# Tuning a minibinder against FlhD, mutant by mutant

The target is FlhD, a transcriptional regulator of flagellar genes in Pseudomonadota. Its binding site is built from helices and adjoining loops, and mixes hydrophobic side chains with polar and charged ones.

Target sequence: MIDIISLNRQFLIMAREAASSKSGELVTGLSRQVLEKLATLSVDQIDVIAKQSGVSLFRLRLTEAEVDRLLNLDGARRQSYLLNVLSVEDR

Starting minibinder, 92 residues: SPILPQLLPKERESVEKLMEIRREMKKLRRTPEVERAIQLTEHVIDAVISVSFILQSLSPEEREDAQKIFQPFADRAIAILRKILRALEAQQ

Co-folded model of the target and the binder:
Amino acid sequence: MIDIISLNRQFLIMAREAASSKSGELVTGLSRQVLEKLATLSVDQIDVIAKQSGVSLFRLRLTEAEVDRLLNLDGARRQSYLLNVLSVEDR
Amino acid sequence: SPILPQLLPKERESVEKLMEIRREMKKLRRTPEVERAIQLTEHVIDAVISVSFILQSLSPEEREDAQKIFQPFADRAIAILRKILRALEAQQ
């Protein structure tokens, strides 16, 4: 029971810090708007969200197929592929 | 080729620790609780791998900034999953 809540809490704490970073969206997989909203929340509000979620709040940014593809790419092609994959909003 | 050599050093170390935790969980009797713990560990592994590839696309300055944000989460996630493993082992 505590395992998901504890991880969600740590993810949300990281996301609040990420709101002040240009890399925050990439690192967390959350939109800038969501990060900015999380940055306005108190610790108590973060705890409410973490405790009420029955599922993981962090998301896998890459699918298994995308990881397999990255293993077969190099240098500039890998970098270009990542930017394309991560720029798709419906991920 | 295996994924580990393609990760940056900090994320490689984290994934190695997580894989060891997953290996230990897989030795336990497969209850729904153990199964959930394995899946959770796999989610964290995937997140660390994803972040490592993302970091490789960043400038050195941006990479350092992103690592300062992500690495504490990875360290705490590893600690949490180890505590879960210990609790599951005690329940066997």

In the starting complex, the binder's second helix lies against target residues including Phe58, Leu62 and Leu82. Its third helix covers the target's Leu7, Phe11 and Met14, while its N-terminal loop reaches the target's Leu71 and Arg78.

All structures here, and all verdicts on whether binding rises, falls or holds, are computed rather than measured. Each mutant is made from, and compared with, the best sequence so far, called the working design.

## 1. S50Q/A87E

Relative to the working design, S50Q/A87E is predicted to leave complex formation unaffected. The binder's Ser50 rests against target Leu62. The longer glutamine keeps that contact and hydrogen bonds to the backbone of target Arg61, though the bond may only repay the cost of immobilizing a flexible side chain. Binder position 87 has no lasting contact either way. Neither mutation is kept.

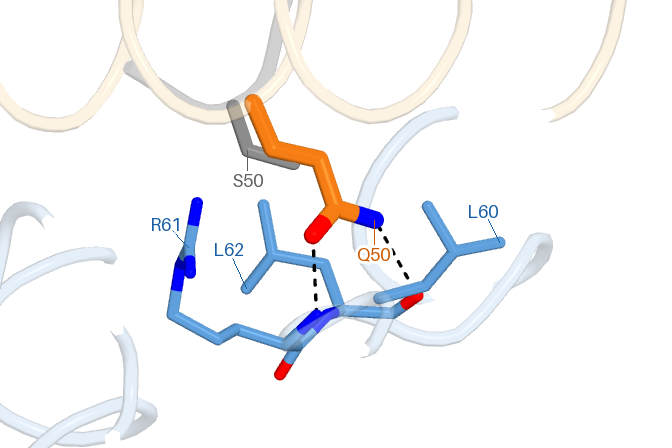
S50Q, with the old side chain in gray, the new one in orange, and target Leu60, Arg61 and Leu62 in blue. Dashes in these pictures mark polar contacts in a single prediction; the text follows the consensus of the predictions, so the two can differ.

## 2. H43E

H43E is flagged as probably tighter than the working design in the prediction. On the binder's second helix, His43 lies against target Phe58. Glutamate instead hydrogen bonds to target Ser56 and leans on target Arg61. A negative charge plausibly suits the neighborhood of that arginine, although no salt bridge appears. This mutant becomes the working design.

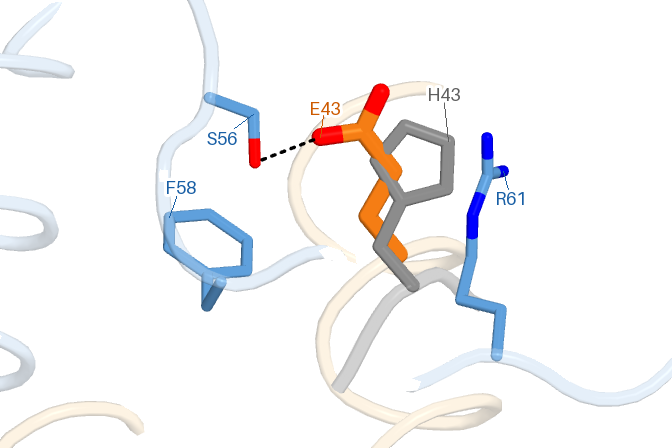
H43E beside target Ser56, Phe58 and Arg61.

## 3. A47M

A47M: no expected change in binding. The binder's Ala47 only grazes target Leu60 and Arg61, whereas methionine extends to target Phe11 and Phe58. Binder Ser57 also settles against target Gln79. Methionine generally suits aromatic neighbors, so the contacts do not explain the lack of benefit. Alanine stays.

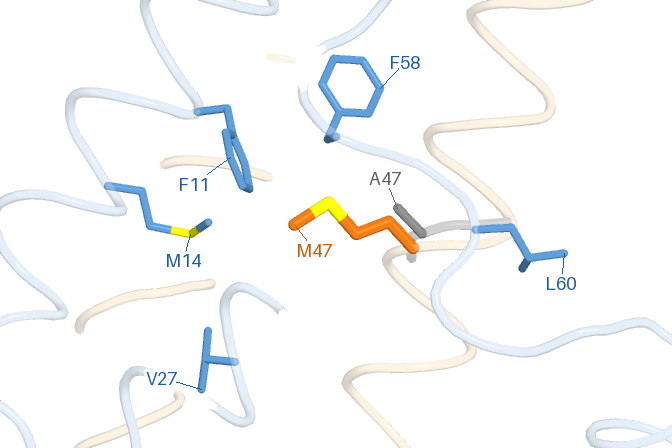
A47M among target Phe11, Met14, Val27, Phe58 and Leu60.

## 4. E43Q/S50T

For the E43Q/S50T mutant, predicted binding deteriorates. Binder Gln43 keeps the hydrogen bond to target Ser56, but is uncharged and shifts from the target's Arg61 to its Phe58. Binder Thr50 still touches target Leu62, yet lacks the bond that serine makes to that residue's backbone in the working design. Either loss could be responsible, and both mutations are dropped.

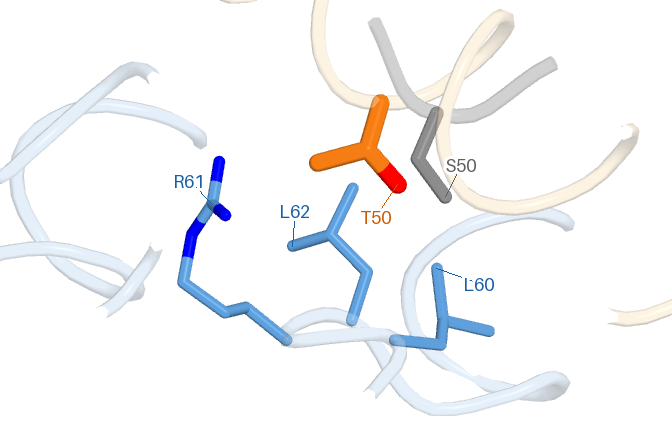
S50T next to target Leu60, Arg61 and Leu62.

## 5. Q56D

Compared with the working design, Q56D seems to leave modelled complex formation as it is. The binder's Gln56 hardly reaches target Arg78, while aspartate forms a salt bridge with it. Charged groups must shed some water to pair up, which may cancel the attraction here. The working design keeps glutamine.

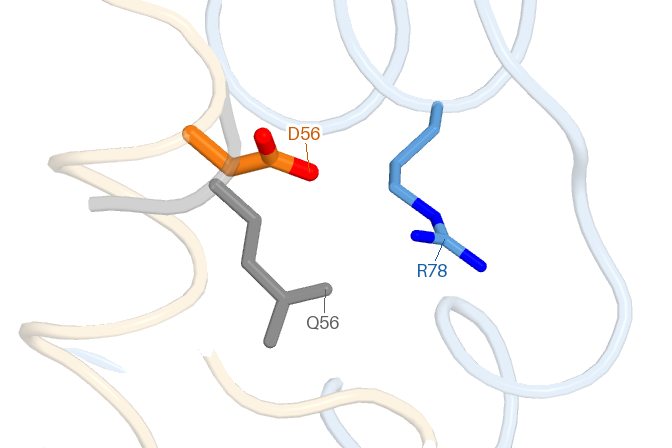
Q56D with target Arg78.

## 6. I54L

I54L is predicted to be about as tight as the working design. The binder's Ile54 sits among target Leu26, Leu60 and Leu86. Leucine trades the Leu60 contact for target Arg61, and binder Leu58 now also meets target Leu26. This hydrophobic patch appears to accept either branching pattern in a side chain of this size. Isoleucine is retained.

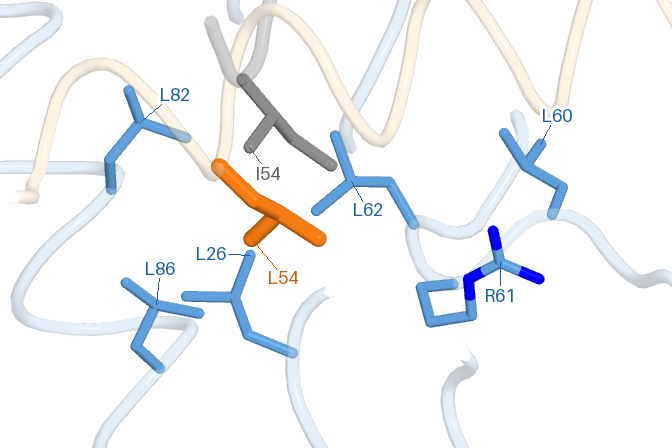
I54L amid target Leu26, Leu60, Arg61 and Leu86.

## 7. I69R

I69R: a far worse binder, by prediction. On the binder's third helix, Ile69 nestles against target Met14 and Ala18. The mutant cannot be placed reliably on the target, so its contacts are unknown. A likely reason for the decline is that these nonpolar neighbors offer nothing to compensate for burying arginine's charge. The mutation is discarded.

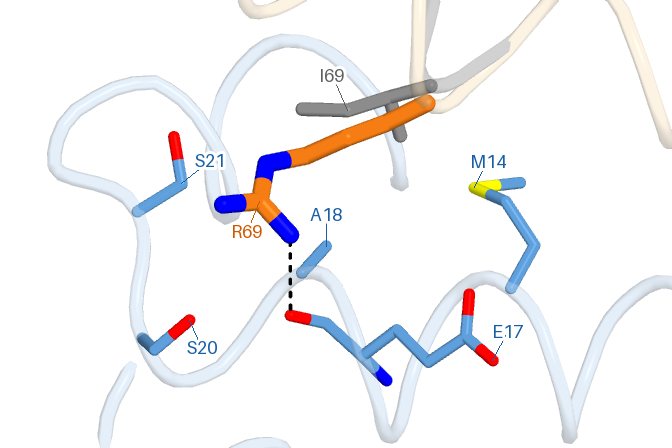
I69R with target Met14, Glu17, Ala18 and Ser21.

## 8. S57Y/I80H

With S57Y/I80H, binding is expected to weaken. The binder's Ser57 lightly brushes target Gln79 and Leu82, while tyrosine lies against target Arg78. Binder His80 keeps isoleucine's contacts with target Ser6 and Leu7 and adds a hydrogen bond to the backbone of target Asp3. A polar ring may be a poorer partner for that leucine, or the bulky tyrosine may fit awkwardly. Neither is carried forward.

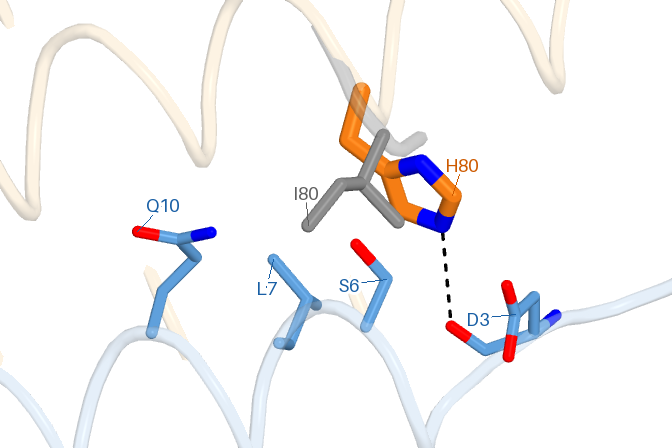
I80H facing target Asp3, Ser6, Leu7 and Gln10.

## 9. L40Y

Relative to the working design, L40Y is computed to neither favor nor disfavor the complex. The binder's Leu40 contacts target Ile4 and Leu7, whereas tyrosine covers target Ile2, Asp3 and Ile4. Binder Ile84 and Leu88 also reach target Ile2, and binder Gln56 gains a backbone hydrogen bond to target Gln79. A larger residue seems to be accommodated without net advantage, so leucine stays.

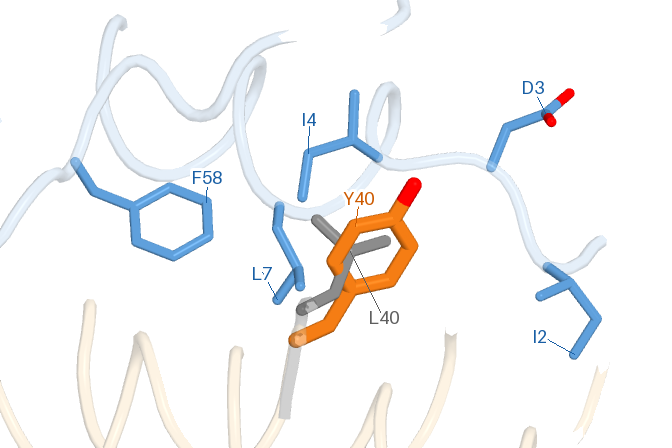
L40Y near target Ile2, Asp3, Ile4 and Leu7.

## 10. E33W

The prediction flags E33W as probably looser than the working design. The binder's Glu33 touches target Met1 and hydrogen bonds to its backbone, while tryptophan finds no stable contact. The end of the target chain presumably offers a polar partner but no pocket for a large ring. Glutamate remains.

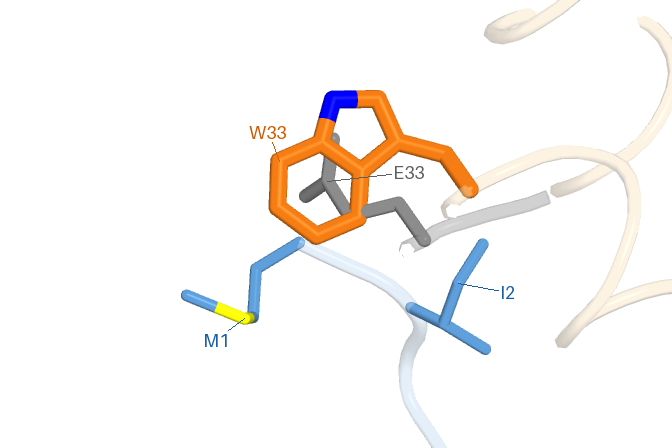
E33W by target Met1 and Ile2.

## 11. R36Q/A66N

R36Q/A66N: a better predicted binder. Binder position 36 touches target Ile2 before and after. The binder's Ala66 only skims target Ser23 and Val27, but asparagine rests on that valine and hydrogen bonds to target Ser21. Elsewhere, binder Leu40 and Leu58 meet target Phe58 and Ser23, respectively, and binder Gln56 gains a backbone hydrogen bond to target Gln79.

A short amide reaching a polar loop is a plausible explanation, but neither mutation is tested alone. Both enter the working design.

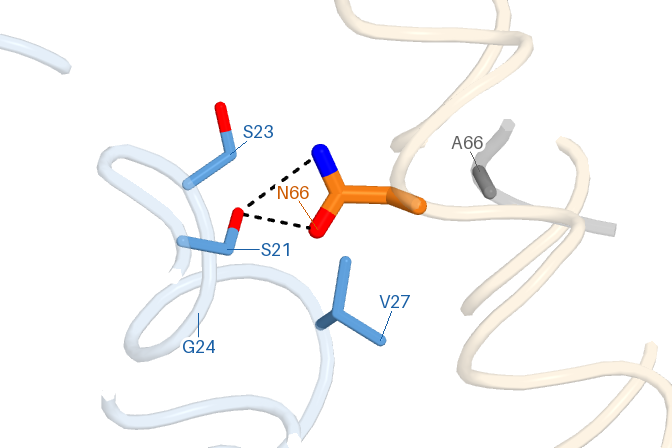
A66N alongside target Ser21, Ser23, Gly24 and Val27.

## 12. I3Q/L40A

For I3Q/L40A, computed binding declines. The binder's Ile3 contacts target Leu71, whereas glutamine moves to target Val67. Binder Leu40 spans target Ile2, Ile4, Leu7 and Phe58, a patch that alanine scarcely reaches. The target's Arg78 also loses its contacts with binder Gln6 and Phe53, the latter shifting toward target Val67 and Leu71. Reduced hydrophobic packing at either mutated position could account for the result, and the pair is set aside.

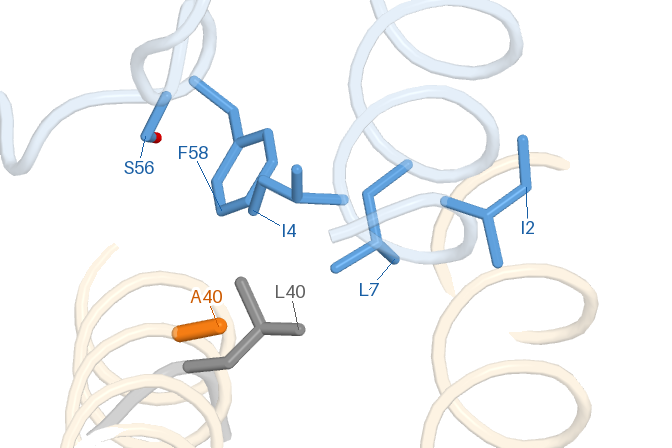
L40A opposite target Ile2, Ile4, Leu7 and Phe58.

## 13. R76A/I84K

Against the working design, R76A/I84K is predicted to favor complex formation. Binder position 76 touches target Gln10 even as alanine. Binder Ile84 lies against target Ile2, while lysine forms a salt bridge with target Asp3. Binder Val44 gains target Leu7, although the binder's Glu33, Gln36 and Leu40 each give up an interaction.

The new charge pair may drive the gain, but removing the arginine could also help. Both mutations are carried forward.

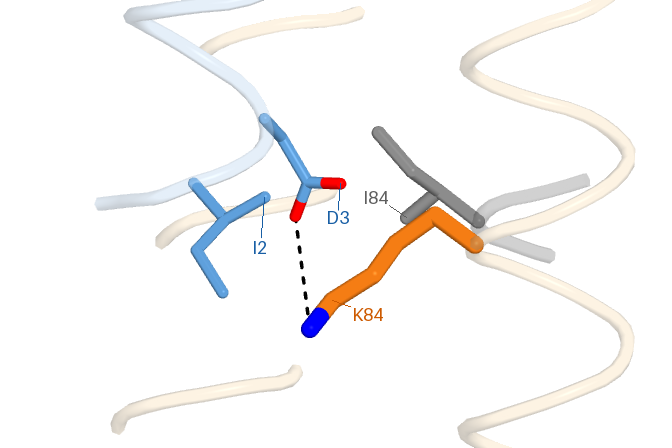
I84K with target Ile2 and Asp3.

## 14. L40V/F73M

L40V/F73M is flagged as much looser in the prediction. The binder's Leu40 reaches target Asp3, Ile4 and Leu7, of which valine keeps only Ile4. Binder Phe73 lies among target Gln10, Phe11, Met14 and Phe58, and methionine loses the Phe11 contact. Interactions made by binder Ile3, Gln6 and Val44 also disappear. Both mutations seem to thin the hydrophobic packing, though their shares cannot be separated. Neither is kept.

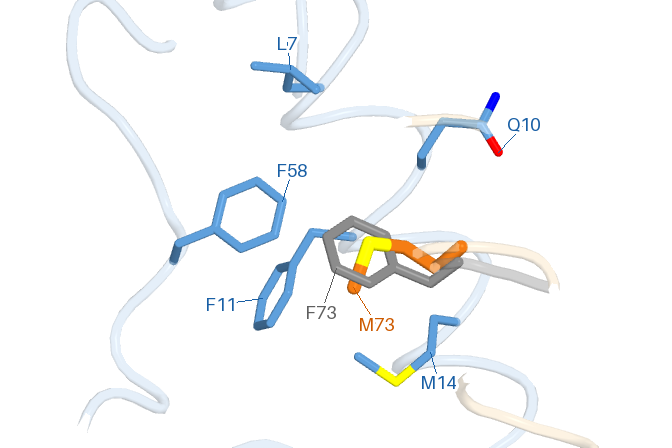
F73M among target Gln10, Phe11, Met14 and Phe58.

## 15. L55A/I80V

L55A/I80V: a far worse binder is expected. The binder's Leu55 has only a glancing contact with target Val27, and alanine has no steady one. Binder Val80 meets target Ser6 and Leu7, as isoleucine does.

These local changes hardly explain so large a drop. The smaller side chains may alter how the helices sit, since binder Glu62 and Asn66 lose their hydrogen bonds to target Ser23 and Ser21, and binder Val44 leaves target Leu7. The working design stands.

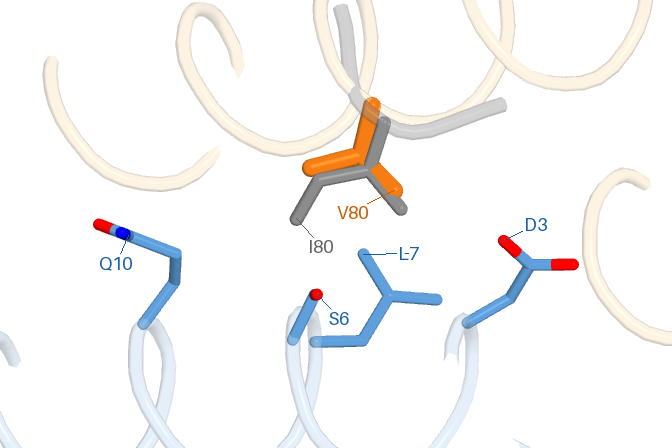
I80V beside target Asp3, Ser6, Leu7 and Gln10.

## 16. A47M/F73D

For the A47M/F73D mutant, predicted binding deteriorates sharply. No dependable structure of the complex emerges, so new contacts cannot be read. A47M alone is neutral in an earlier working design, which points toward F73D. Aspartate would remove the binder's ring from among target Phe11, Met14 and Phe58 and put a charge in that oily cluster. Both mutations are rejected.

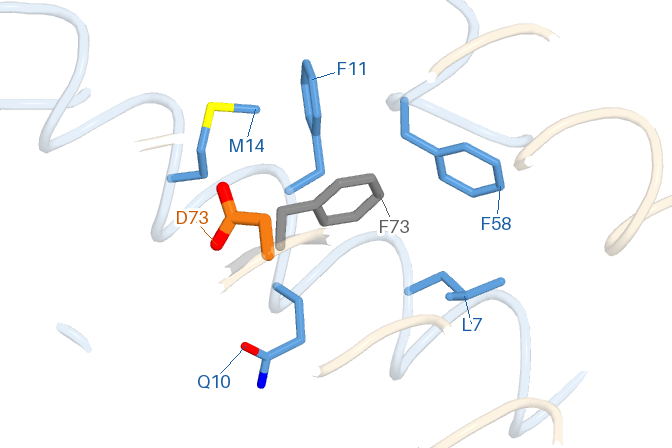
F73D laid onto the earlier design's pose, with target Leu7, Gln10, Phe11, Met14 and Phe58.

## 17. Q6N/E62D

Relative to the working design, Q6N/E62D appears to leave computed complex formation unchanged. Each mutation shortens a side chain by one carbon. Binder Asn6 still touches target Leu71 but loses the hydrogen bond to target Arg78. Binder Asp62 keeps its bond to target Ser23 but leaves target Lys22. These losses may be minor, or offset by binder Ile3 reaching target Val67. Neither mutation is adopted.

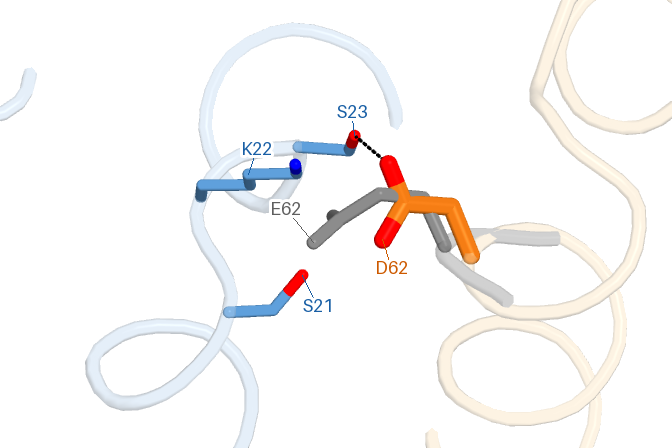
E62D near target Ser21, Lys22 and Ser23.

## The final design

The best design overall is mutant 13, which carries R36Q/H43E/A66N/R76A/I84K. It is predicted to bind far better than the start, and its interface is modelled with confidence.

Final sequence: SPILPQLLPKERESVEKLMEIRREMKKLRRTPEVEQAIQLTEEVIDAVISVSFILQSLSPEEREDNQKIFQPFADAAIAILRKKLRALEAQQ

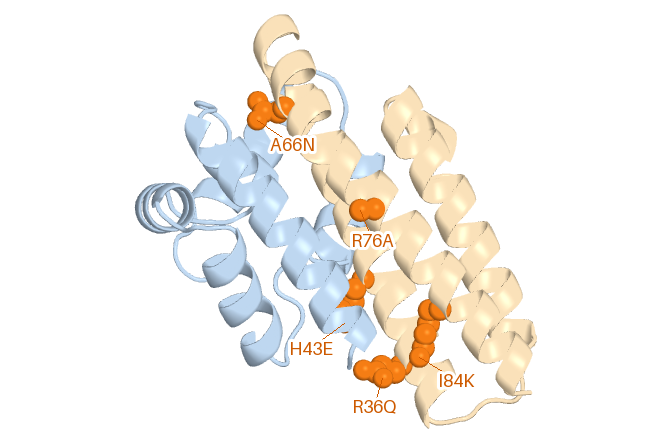
The final complex, with the target in pale blue, the binder in pale orange, and side chains that differ from the start as orange spheres.

## What FlhD wants from a binder

The predictions favor a hydrophobic center. On the binder's third helix, aromatic Phe73 meets target Phe11, Met14 and Phe58, aliphatic Ile69 covers target Met14 and Ala18, and Ile80 meets target Leu7. On the second helix, Phe53 lies against target leucines, position 40 accepts leucine or tyrosine, and position 54 accepts isoleucine or leucine.

Around that center, they favor matched polar groups: binder Glu43 with target Ser56, Asn66 with target Ser21, and Lys84 with target Asp3. Only Glu43 is credited on its own, as the other two arrive with Gln36 and Ala76, respectively.

The predictions argue against arginine at binder position 69, aspartate at 73 and tryptophan at 33. Paired mutations also suggest caution about shrinking the binder's Leu40, Leu55, Phe73 or Ile80. Extra contacts at positions 47, 50 and 56 bring no evident gain, so the favored course is to preserve the nonpolar packing and keep charges at its edges.